# Design review: a three-helix minibinder against a helix-turn-helix transcriptional regulator

The target is a helix-turn-helix transcriptional regulator, possibly one domain of it; proteins of this family typically use the helix-turn-helix to bind DNA. The binder is a minibinder of 78 residues.

Target sequence: MRTIVHDSNRGSEPRLTPRSEQRPDQRSDVLGFVAQNLRRLRRRAGLSQAALAEASGISRRMIVNLEGGATNISLSSLDHLAEALGADFVDLVIDPQAHSRRIEAVAWRGSAPQSEAMLLGSVPARSSAQLWTWALGPGDRYTAQPDPDGWHEMIVVTEGRVLIDLAEGPVTVEAGGYAIYGSAQQYAYVNVGAGVARFIRTVVA

Starting binder sequence: MSEREKEELRELLKIIKDAIKEVEKAKNEEESIRILNKGFDEAMDRIRKIGATASAGFRIELVYGTFEAMIVLVELNS

Predicted complex (target, then binder):
């Protein structure tokens, strides 16, 4: 069983490829993202491929090849294209669908060594739906900032006991239990058990 | 977008732009990957100061997607 553990060696390995080898479709898709984004941004700017070549200093042949989805280019050349389009580099390389079902990124660490919040992934919704896994060491807490109106959270406690400090009053949730609440309020999660508390959190917007 | 969210995004875009400039000067693929991993770690450190909000979630998606794409593009050029 995998424990949620933060590796203190983050600077010693290439961690952008977490399972290293087994990212099958993602590598082949990047050239496709660039092709799709470049064409969209160029058309939005009202530029022909020849006009973009003049504005960016990148050859027209290279631009044609990039829009075809099958050619390499340096990061700096892509940045020149983004500048000529009045866009950011991110706009050229990011997945147009913008949601990833496997991120596994720690976004918060608490006072106790076990305490962390990890974004597992997200899917499209009206805005998005995000899946998080949480651990709080004994005695630890997370104090949240209010979300916008209409946003909700749903949690399921998988281990231990969690108090959710809501405006309407605290709610204690045991392992196997759940809570669903609007997050446009001041709230907090508090580990009120003796061991590690673990829960899954969905953010819905 | 709030003013705080605009500043958060601006800071991340600067980290990305700086990483691109350093990769341009890199002597080989290994150095390029090291530069990109450093930029990724800097970006994630900035996001961790936001907390575990939905805004941080959006910024994590952007940073992961961008740096993974940059790594792939560097590897395709080697």
């Amino acid at each position: 069983m995998r424990t949620i553990v933060h590796d203190s060696n983050r600077g010693s390995e290439p961690r952008l490829t977490p399972r290293s080898e087994q990212r099958p479709d993602q590598r082949s898709d990047v050239l496709g993202f660039v092709a799709q984004n470049l064409r969209r941004l160029r058309r939005r700017a009202g530029l022909s491929q020849a006009a973009l070549a003049e504005a960016s200093g990148i050859s027209r042949r290279m631009i044609v090849n990039l829009e075809g989805g099958a050619t390499n280019i340096s990061l700096s050349s892509l940045d020149h294209l983004a500048e000529a389009l009045g866009a950011d580099f991110v706009d050229l390389v990011i997945d147009p669908q913008a949601h990833s079902r496997r991120i596994e990124a720690v976004a918060w660490r608490g006072s106790a060594p076990q305490s962390e919040a990890m974004l597992l992934g997200s899917v499209p919704a009206r805005s998005s739906a995000q899946l998080w896994t949480w651990a709080l060491g004994p005695g630890d807490r997370y104090t949240a900032q209010p979300d916008p109106d209409g946003w909700h959270e749903m949690i399921v406690v998988t281990e231990g006991r969690v108090l959710i400090d809501l405006a309407e009053g605290p709610v204690t949730v045991e392992a196997g239990g759940y809570a669903i609440y609007g997050s446009a309020q001041q709230y907090a999660y508090v580990n009120v058990g003796a061991g590690v508390a673990r829960f899954i959190r969905t953010v819905v917007a | 977008m709030s003013e705080r969210e605009k500043e958060e995004l601006r800071e991340l875009l600067k980290i990305i732009k700086d990483a691109i400039k350093e990769v341009e000067k890199a002597k080989n693929e290994e150095e390029s990957i090291r530069i990109l991993n450093k930029g990724f770690d800097e970006a994630m450190d900035r996001i961790r100061k936001i907390g575990a909000t939905a805004s941080a979630g959006f910024r994590i998606e952007l940073v992961y997607g961008t740096f993974e794409a940059m790594i792939v593009l560097v590897e395709l050029n080697s």

A model predicted every structure and every binding outcome described here; nothing was measured in a laboratory.

The modelled site combines three kinds of surface. Target helices supply a greasy patch, with V30, L75, F89 and V90 at its center and the charged D79, E83 and R27 around it. Target strands supply A105, L119 and an aromatic cluster, W132, W134 and Y142. Loops add L16, I103 and W151.

The binder meets this with helix 1, helix 3 and the loop before helix 3. On helix 1, I20 sits against target L75, S76, D79 and F89, while K17 forms salt bridges with target D79 and E83. In the loop, A52 lies among the three strand aromatics. Helix 3 runs across the rest, from A54 near target W151 to L76 near target L31 and N72. Helix 2 contributes less, mainly F40 against target L16 and R48 near target V106 and A107.

In each trial, mutations are made to the best design so far, called the parent. The starting binder is the first parent.

Trial 1. The mutation is R4Q, near the start of helix 1. In the parent, R4 has no lasting contact with the target. The calculation hardly distinguishes the two designs, and the parent stays. Q4 makes no lasting contact either, so exchanging a charged side chain for a neutral one here probably changes little that the target can feel.

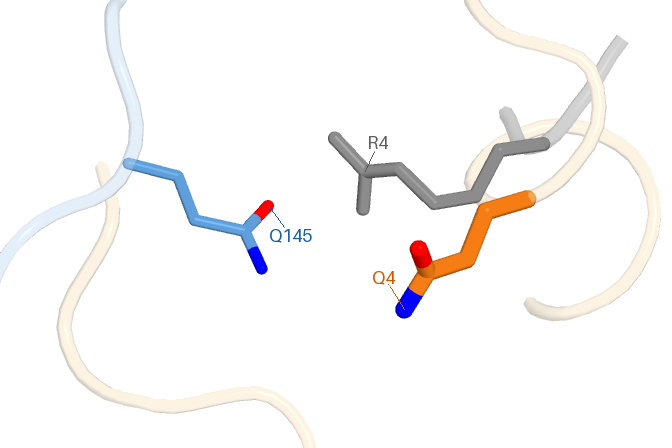
Close-up of R4Q, with the old side chain in gray, the new one in orange and target residue Q145 in blue. Only one of the repeated predictions is pictured each time, with dashes for its possible hydrogen bonds; the text counts only contacts that most of the models share.

Trial 2. Two mutations on helix 3 come together, F58V+L62V. F58 lies against target S128 and W151, and L62 against target V90. The pair is disfavored by the calculation, so the parent stays. V58 keeps only faint contact with S128, Q130 and W151, while V62 still reaches V90. Binder residues L13, I60 and Y64 each lose a contact as well. Valine fills less space than either original residue and brings no polar group in exchange, which may explain the drop, but the trial cannot divide the blame.

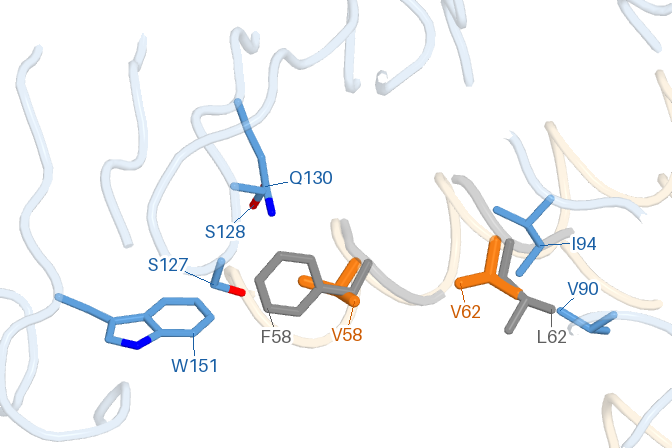
Close-up of F58V and L62V, with target residues V90, S128, Q130 and W151 among those drawn.

Trial 3. V72L+E75T changes the later part of helix 3. V72 touches target R27 and V30, and E75 forms a salt bridge with target R27. The modelled interaction stays about as strong as before, and the parent is kept. L72 still covers V30 and now meets Q22, whereas T75 has only a slight contact with Q22. The salt bridge is lost without a visible penalty, perhaps because it adds little in this model or because the larger leucine compensates.

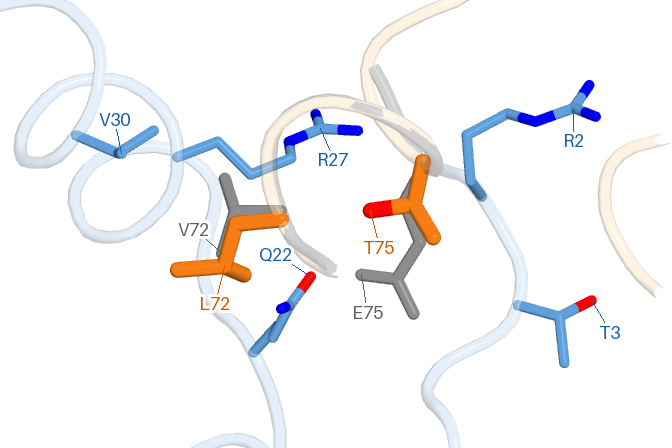
Close-up of V72L and E75T, with target residues Q22, R27 and V30 among those drawn.

Trial 4. E75K+N77A falls near the end of helix 3. E75 pairs with target R27, and N77 lightly touches target N72, I73 and S74. Again the calculation sees no real difference, and the parent stays. K75 finds no lasting partner, as expected for a positive side chain near an arginine, and A77 keeps a faint contact with N72 alone. Neither original side chain appears essential to the prediction.

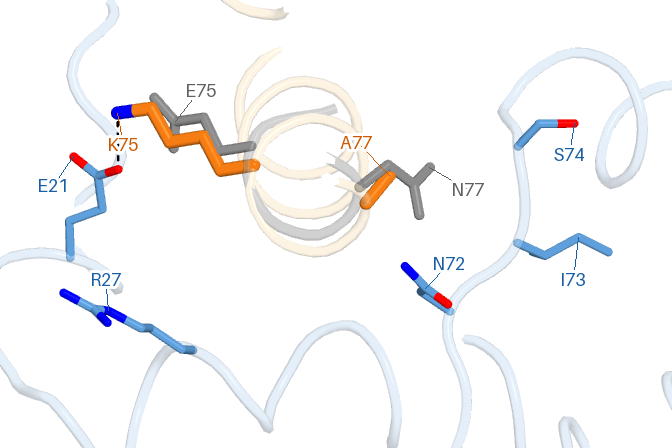
Close-up of E75K and N77A, with target residues R27, N72, I73 and S74 among those drawn.

Trial 5. L62M+V72E is another pair on helix 3. L62 rests on target V90, and V72 on target R27 and V30. The pair is favored by the calculation and becomes the new parent. M62 keeps the V90 contact. E72 stays against V30 and adds a hydrogen bond to S28, while L13 loses its touch on V90. A polar side chain may suit position 72, where the target offers both greasy and polar groups, but the gain belongs to the pair and cannot be assigned to either mutation.

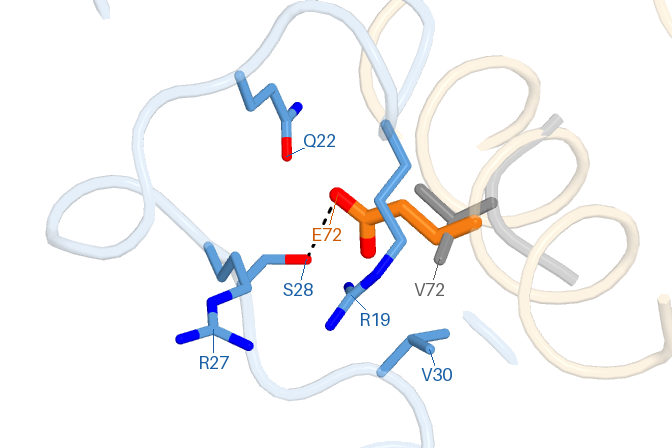
Close-up of V72E, with target residues R27, S28 and V30 among those drawn.

Trial 6. I20R+A54G touches two separate regions. I20, on helix 1, sits against target L75, S76, D79 and F89. A54, at the start of helix 3, touches target W151 and has a backbone hydrogen bond to Q130. The modelled interaction gets weaker, and the parent stays. R20 gains a salt bridge with D79 and keeps F89, but gives up L75 and S76. G54 keeps the backbone bond and loses W151. K17 also loses its salt bridge with D79, possibly because two positive side chains now compete for one acid.

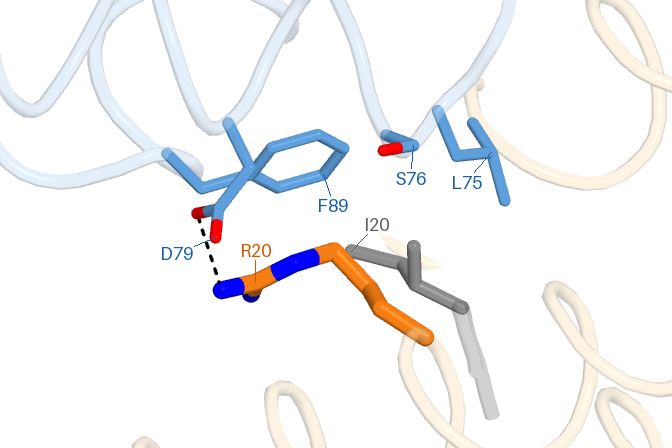
Close-up of I20R, with target residues L75, S76, D79 and F89.

Trial 7. I60V is a single mutation on helix 3, where I60 covers target A105 and L119. The outcome is level with the parent, which remains in place. V60 holds on to L119 but no longer reaches A105, and A52 picks up a contact with target W108. Valine is only slightly smaller and just as greasy, so a small effect is reasonable.

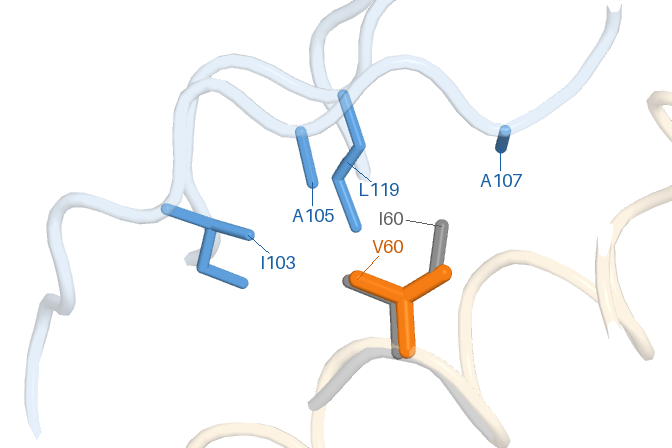
Close-up of I60V, with target residues I103, A105, A107 and L119.

Trial 8. I71T+E75D returns to the end of helix 3. In this parent, I71 touches target L16 and P18. E75 lies against P18 and R19, and its side chain bonds to the backbone of R19. The calculation rates the double mutant much like the parent, which stays. Both new side chains lose lasting contact with the target, and F40 moves off L16. Those are notable losses for so little effect, which suggests that this edge contributes weakly to the predicted binding.

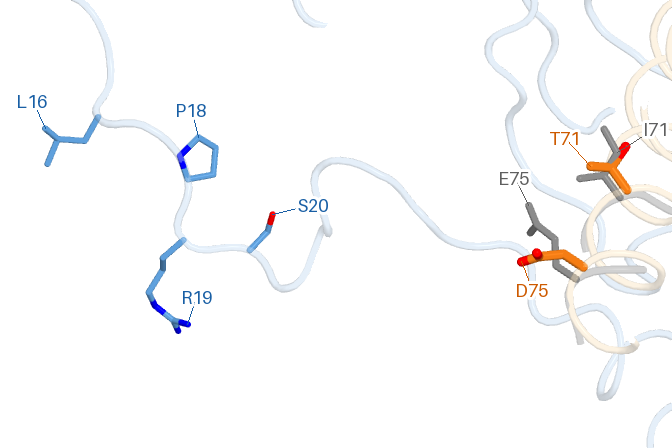
Close-up of I71T and E75D, with target residues L16, P18, R19 and S20.

Trial 9. Y64D+T66I sits in the middle of helix 3. Y64 covers target P14, I103 and A105, and T66 touches target F89 and V90. The pair is strongly disfavored, and the parent stays. D64 retains only I103, while I66 trades F89 for I94. Contacts from L13, F40 and F67 also disappear. A small, charged aspartate is a poor match for a greasy surface and a likely contributor, though the share due to T66I is unknown.

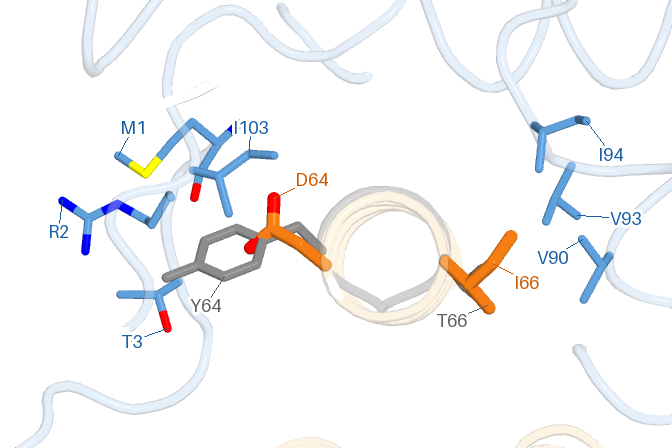
Close-up of Y64D and T66I, with target residues V90, I94 and I103 among those drawn.

Trial 10. I20W+E24Y enlarges two side chains on helix 1. I20 rests on target L75, S76, D79 and F89, and E24 on target S76. The modelled interaction becomes far weaker, so the parent is retained. W20 still meets L75, D79 and F89, and Y24 still meets S76. What disappears is around them: K17 loses both salt bridges, and L13 loses D88. The added bulk probably disturbs how helix 1 sits, but the two mutations are not separated.

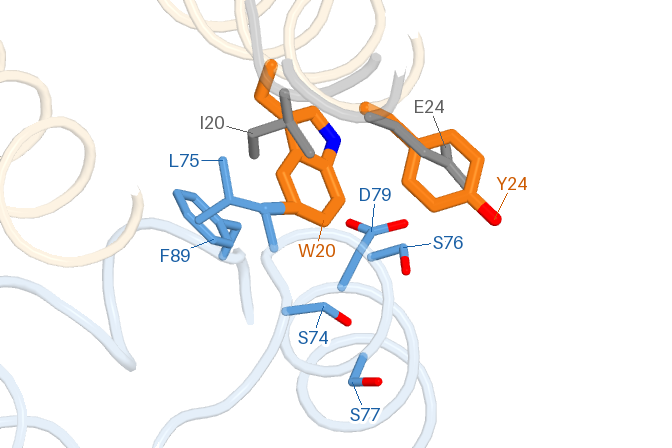
Close-up of I20W and E24Y, with target residues L75, S76, D79 and F89 among those drawn.

Trial 11. T53L lies in the loop before helix 3, where T53 only grazes target W132 and Y142. The prediction is essentially unchanged, and the parent stays. L53 now covers A144 and Q145, and its backbone bonds to Y142. These extra contacts bring no visible benefit, and the contact list does not say why.

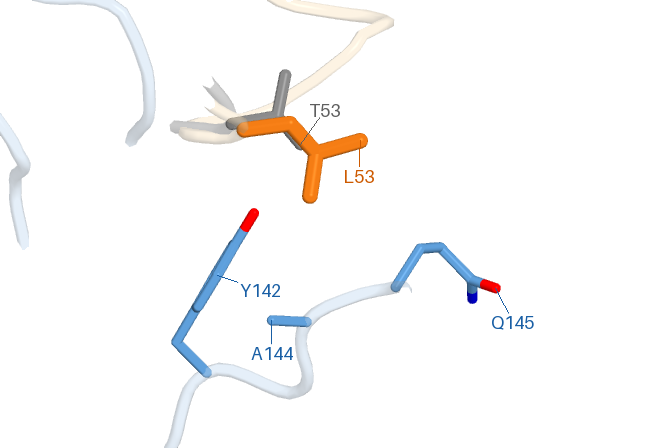
Close-up of T53L, with target residues Y142, A144 and Q145.

Trial 12. T53N+Y64H combines the loop with the middle of helix 3. T53 has its slight contact with target W132 and Y142; Y64 covers P14, I103 and A105. The calculation disfavors the pair, and the parent stays. N53 touches the same residues as before, but H64 keeps only I103. New contacts appear elsewhere, including a salt bridge from E72 to target R19, without rescuing the result. Histidine is smaller and more polar than tyrosine, which may suit this greasy spot less well.

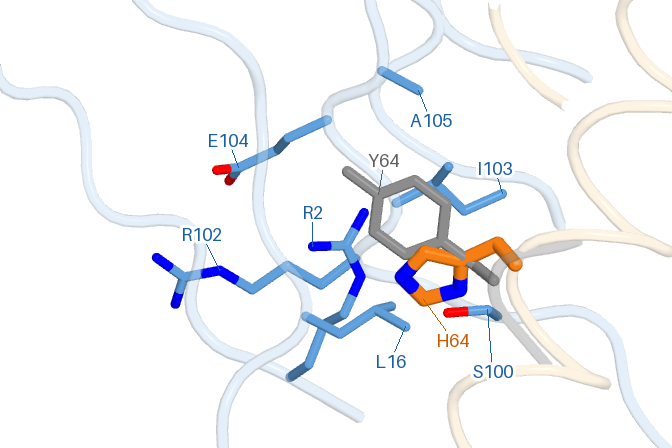
Close-up of Y64H, with target residues I103 and A105 among those drawn.

Trial 13. E72N is a single mutation on helix 3. E72 is hydrogen-bonded to target S28 and lies against V30. The calculation has no clear preference, and the parent stays. N72 loses the bond to S28 but touches both R27 and V30. Since an uncharged polar residue does about as well, the negative charge itself is probably not critical.

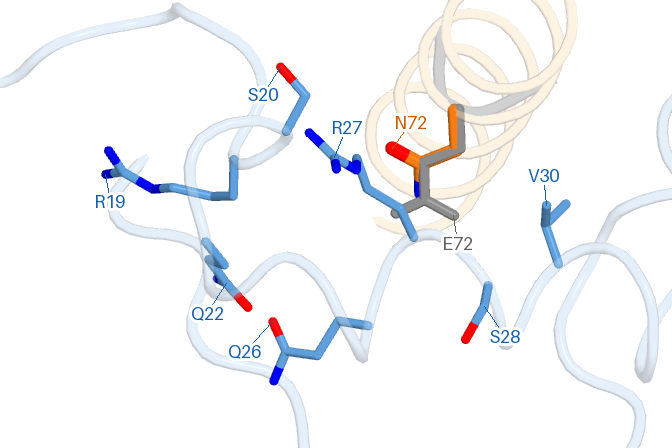
Close-up of E72N, with target residues R27, S28 and V30 among those drawn.

Trial 14. R4F+A52V joins the start of helix 1 to the loop. R4 has no lasting contact, while A52 sits among target W132, W134 and Y142, with backbone hydrogen bonds to Y142 and R201. The modelled interaction weakens, and the parent stays. F4 still finds nothing to hold. V52 adds W108 to its aromatic neighbors but loses the backbone bond to R201. Valine's extra size may shift the loop slightly, although R4F has not been ruled out as a contributor.

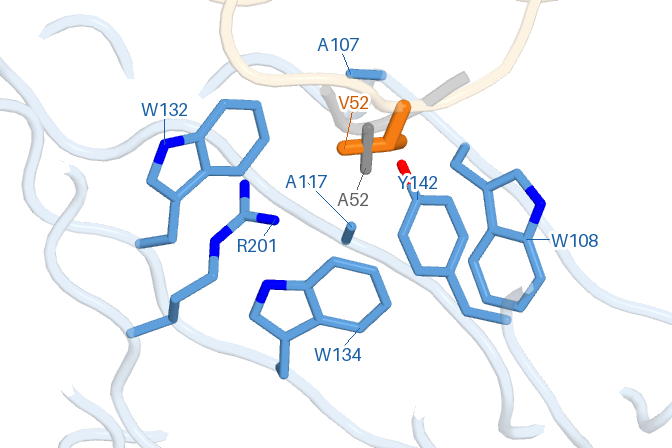
Close-up of A52V, with target residues W108, W132, W134, Y142 and R201 among those drawn.

Trial 15. V23T is on helix 1, where V23 touches target L75. The outcome is a near tie, and the parent stays. T23 has a weaker hold on L75, but L36 now reaches that same leucine and E24 bonds to target S76. Threonine is close to valine in size, and these neighboring contacts may cover the small loss.

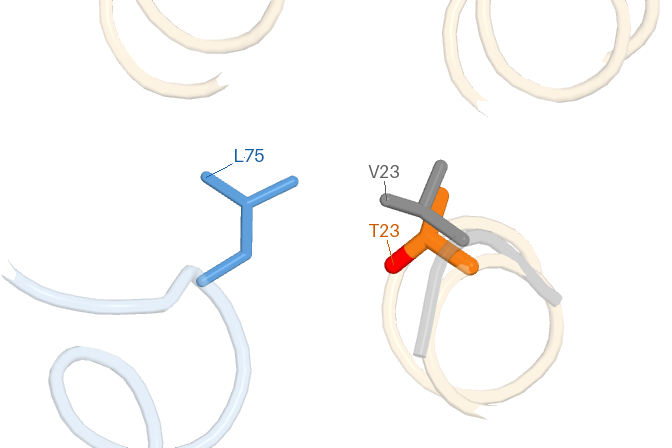
Close-up of V23T, with target residue L75.

Trial 16. F58N is a single mutation near the start of helix 3. In this parent, F58 lies against target W151. The mutation is favored by the calculation, and the design becomes the new parent. N58 gives up W151 for hydrogen bonds to target S128 and Q130. Nearby, the backbone of A54 bonds to D147, and I60 reaches I103. The likely reason is polarity: asparagine can pair with these polar neighbors, and phenylalanine cannot.

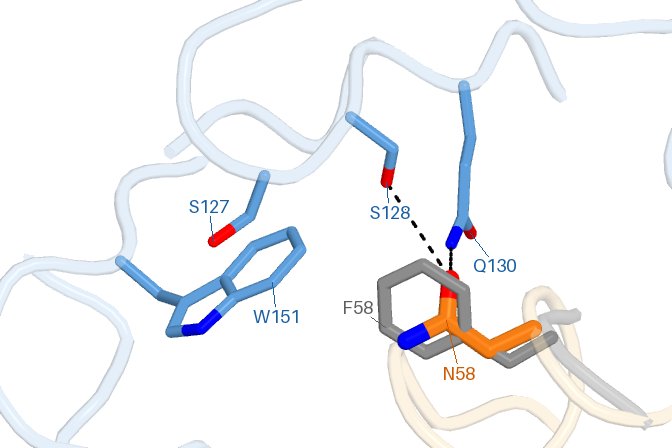
Close-up of F58N, with target residues S127, S128, Q130 and W151.

Trial 17. I71P is on helix 3, where I71 rests on target L16. The calculation disfavors it, and the parent stays. P71 still touches L16, and E29 and I33 gain contacts with target T17 or P18. However, the backbone bond from L73 to target N72 is gone. Proline restricts the backbone and commonly disrupts helices, so the harm probably comes from there rather than from the lost isoleucine side chain.

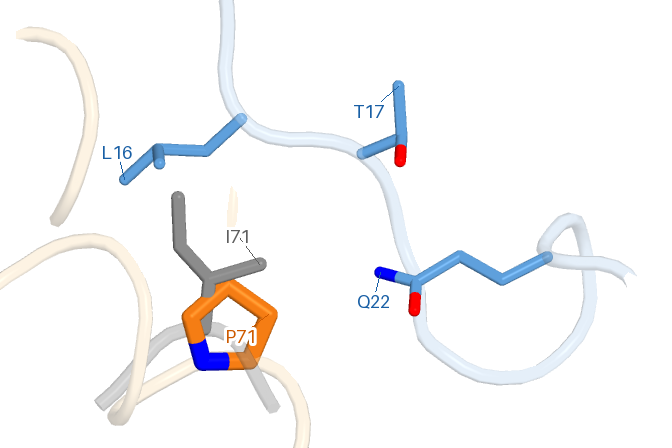
Close-up of I71P, with target residues L16, T17 and Q22.

Trial 18. E68R, also on helix 3, reverses a charge. E68 lies against target L16. The modelled interaction gets weaker, and the parent stays. R68 forms hydrogen bonds to the side chain of Q22 and the backbone of Q26, yet A54 loses its backbone bond to D147 and Y64 loses A105. The contacts do not settle why the new bonds fail to pay for themselves.

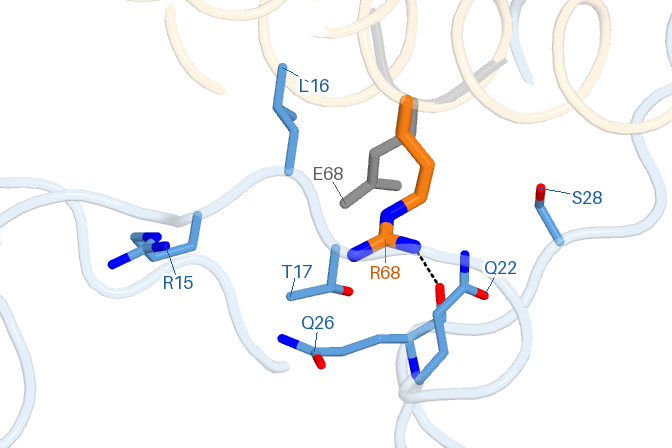
Close-up of E68R, with target residues L16, Q22 and Q26 among those drawn.

The best design is the parent from trial 16, which carries L62M, V72E and F58N. The calculation favors it over the starting binder by a large margin.

Final binder sequence: MSEREKEELRELLKIIKDAIKEVEKAKNEEESIRILNKGFDEAMDRIRKIGATASAGNRIEMVYGTFEAMIELVELNS

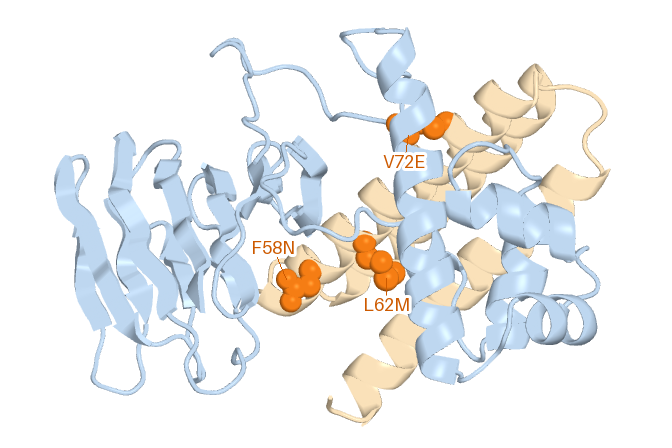
The whole final complex, with the target in pale blue, the binder in pale orange and the side chains that differ from the start as orange spheres.

What does this target want from a binder? On helix 1, the predictions favor a mid-sized greasy residue at position 20, facing target L75 and F89, with K17 free to pair with D79 and E83. Arginine and tryptophan at 20 both came with weaker predictions, though each had a companion mutation. Position 23 accepts valine or threonine.

On helix 3, position 58 favors a polar side chain that can bond to target S128 and Q130; this is the clearest lesson, because F58N was tested alone. Position 64 favors tyrosine against target I103 and A105, and both polar replacements lost ground, again in pairs. Position 60 needs a greasy residue for L119, and valine serves about as well as isoleucine. Methionine at 62 suits target V90, and position 72 tolerates glutamate or asparagine beside V30. In the final model E72 keeps V30 but not the bond to S28, so that bond is a weak basis for design.

In the loop, small A52 fits among the target's aromatics, and the predictions give reason for caution about enlarging it. Proline at 71 and arginine at 68 are best avoided. Positions 4 and 75 look permissive, so effort is better spent on the greasy center and on the polar pair at S128 and Q130.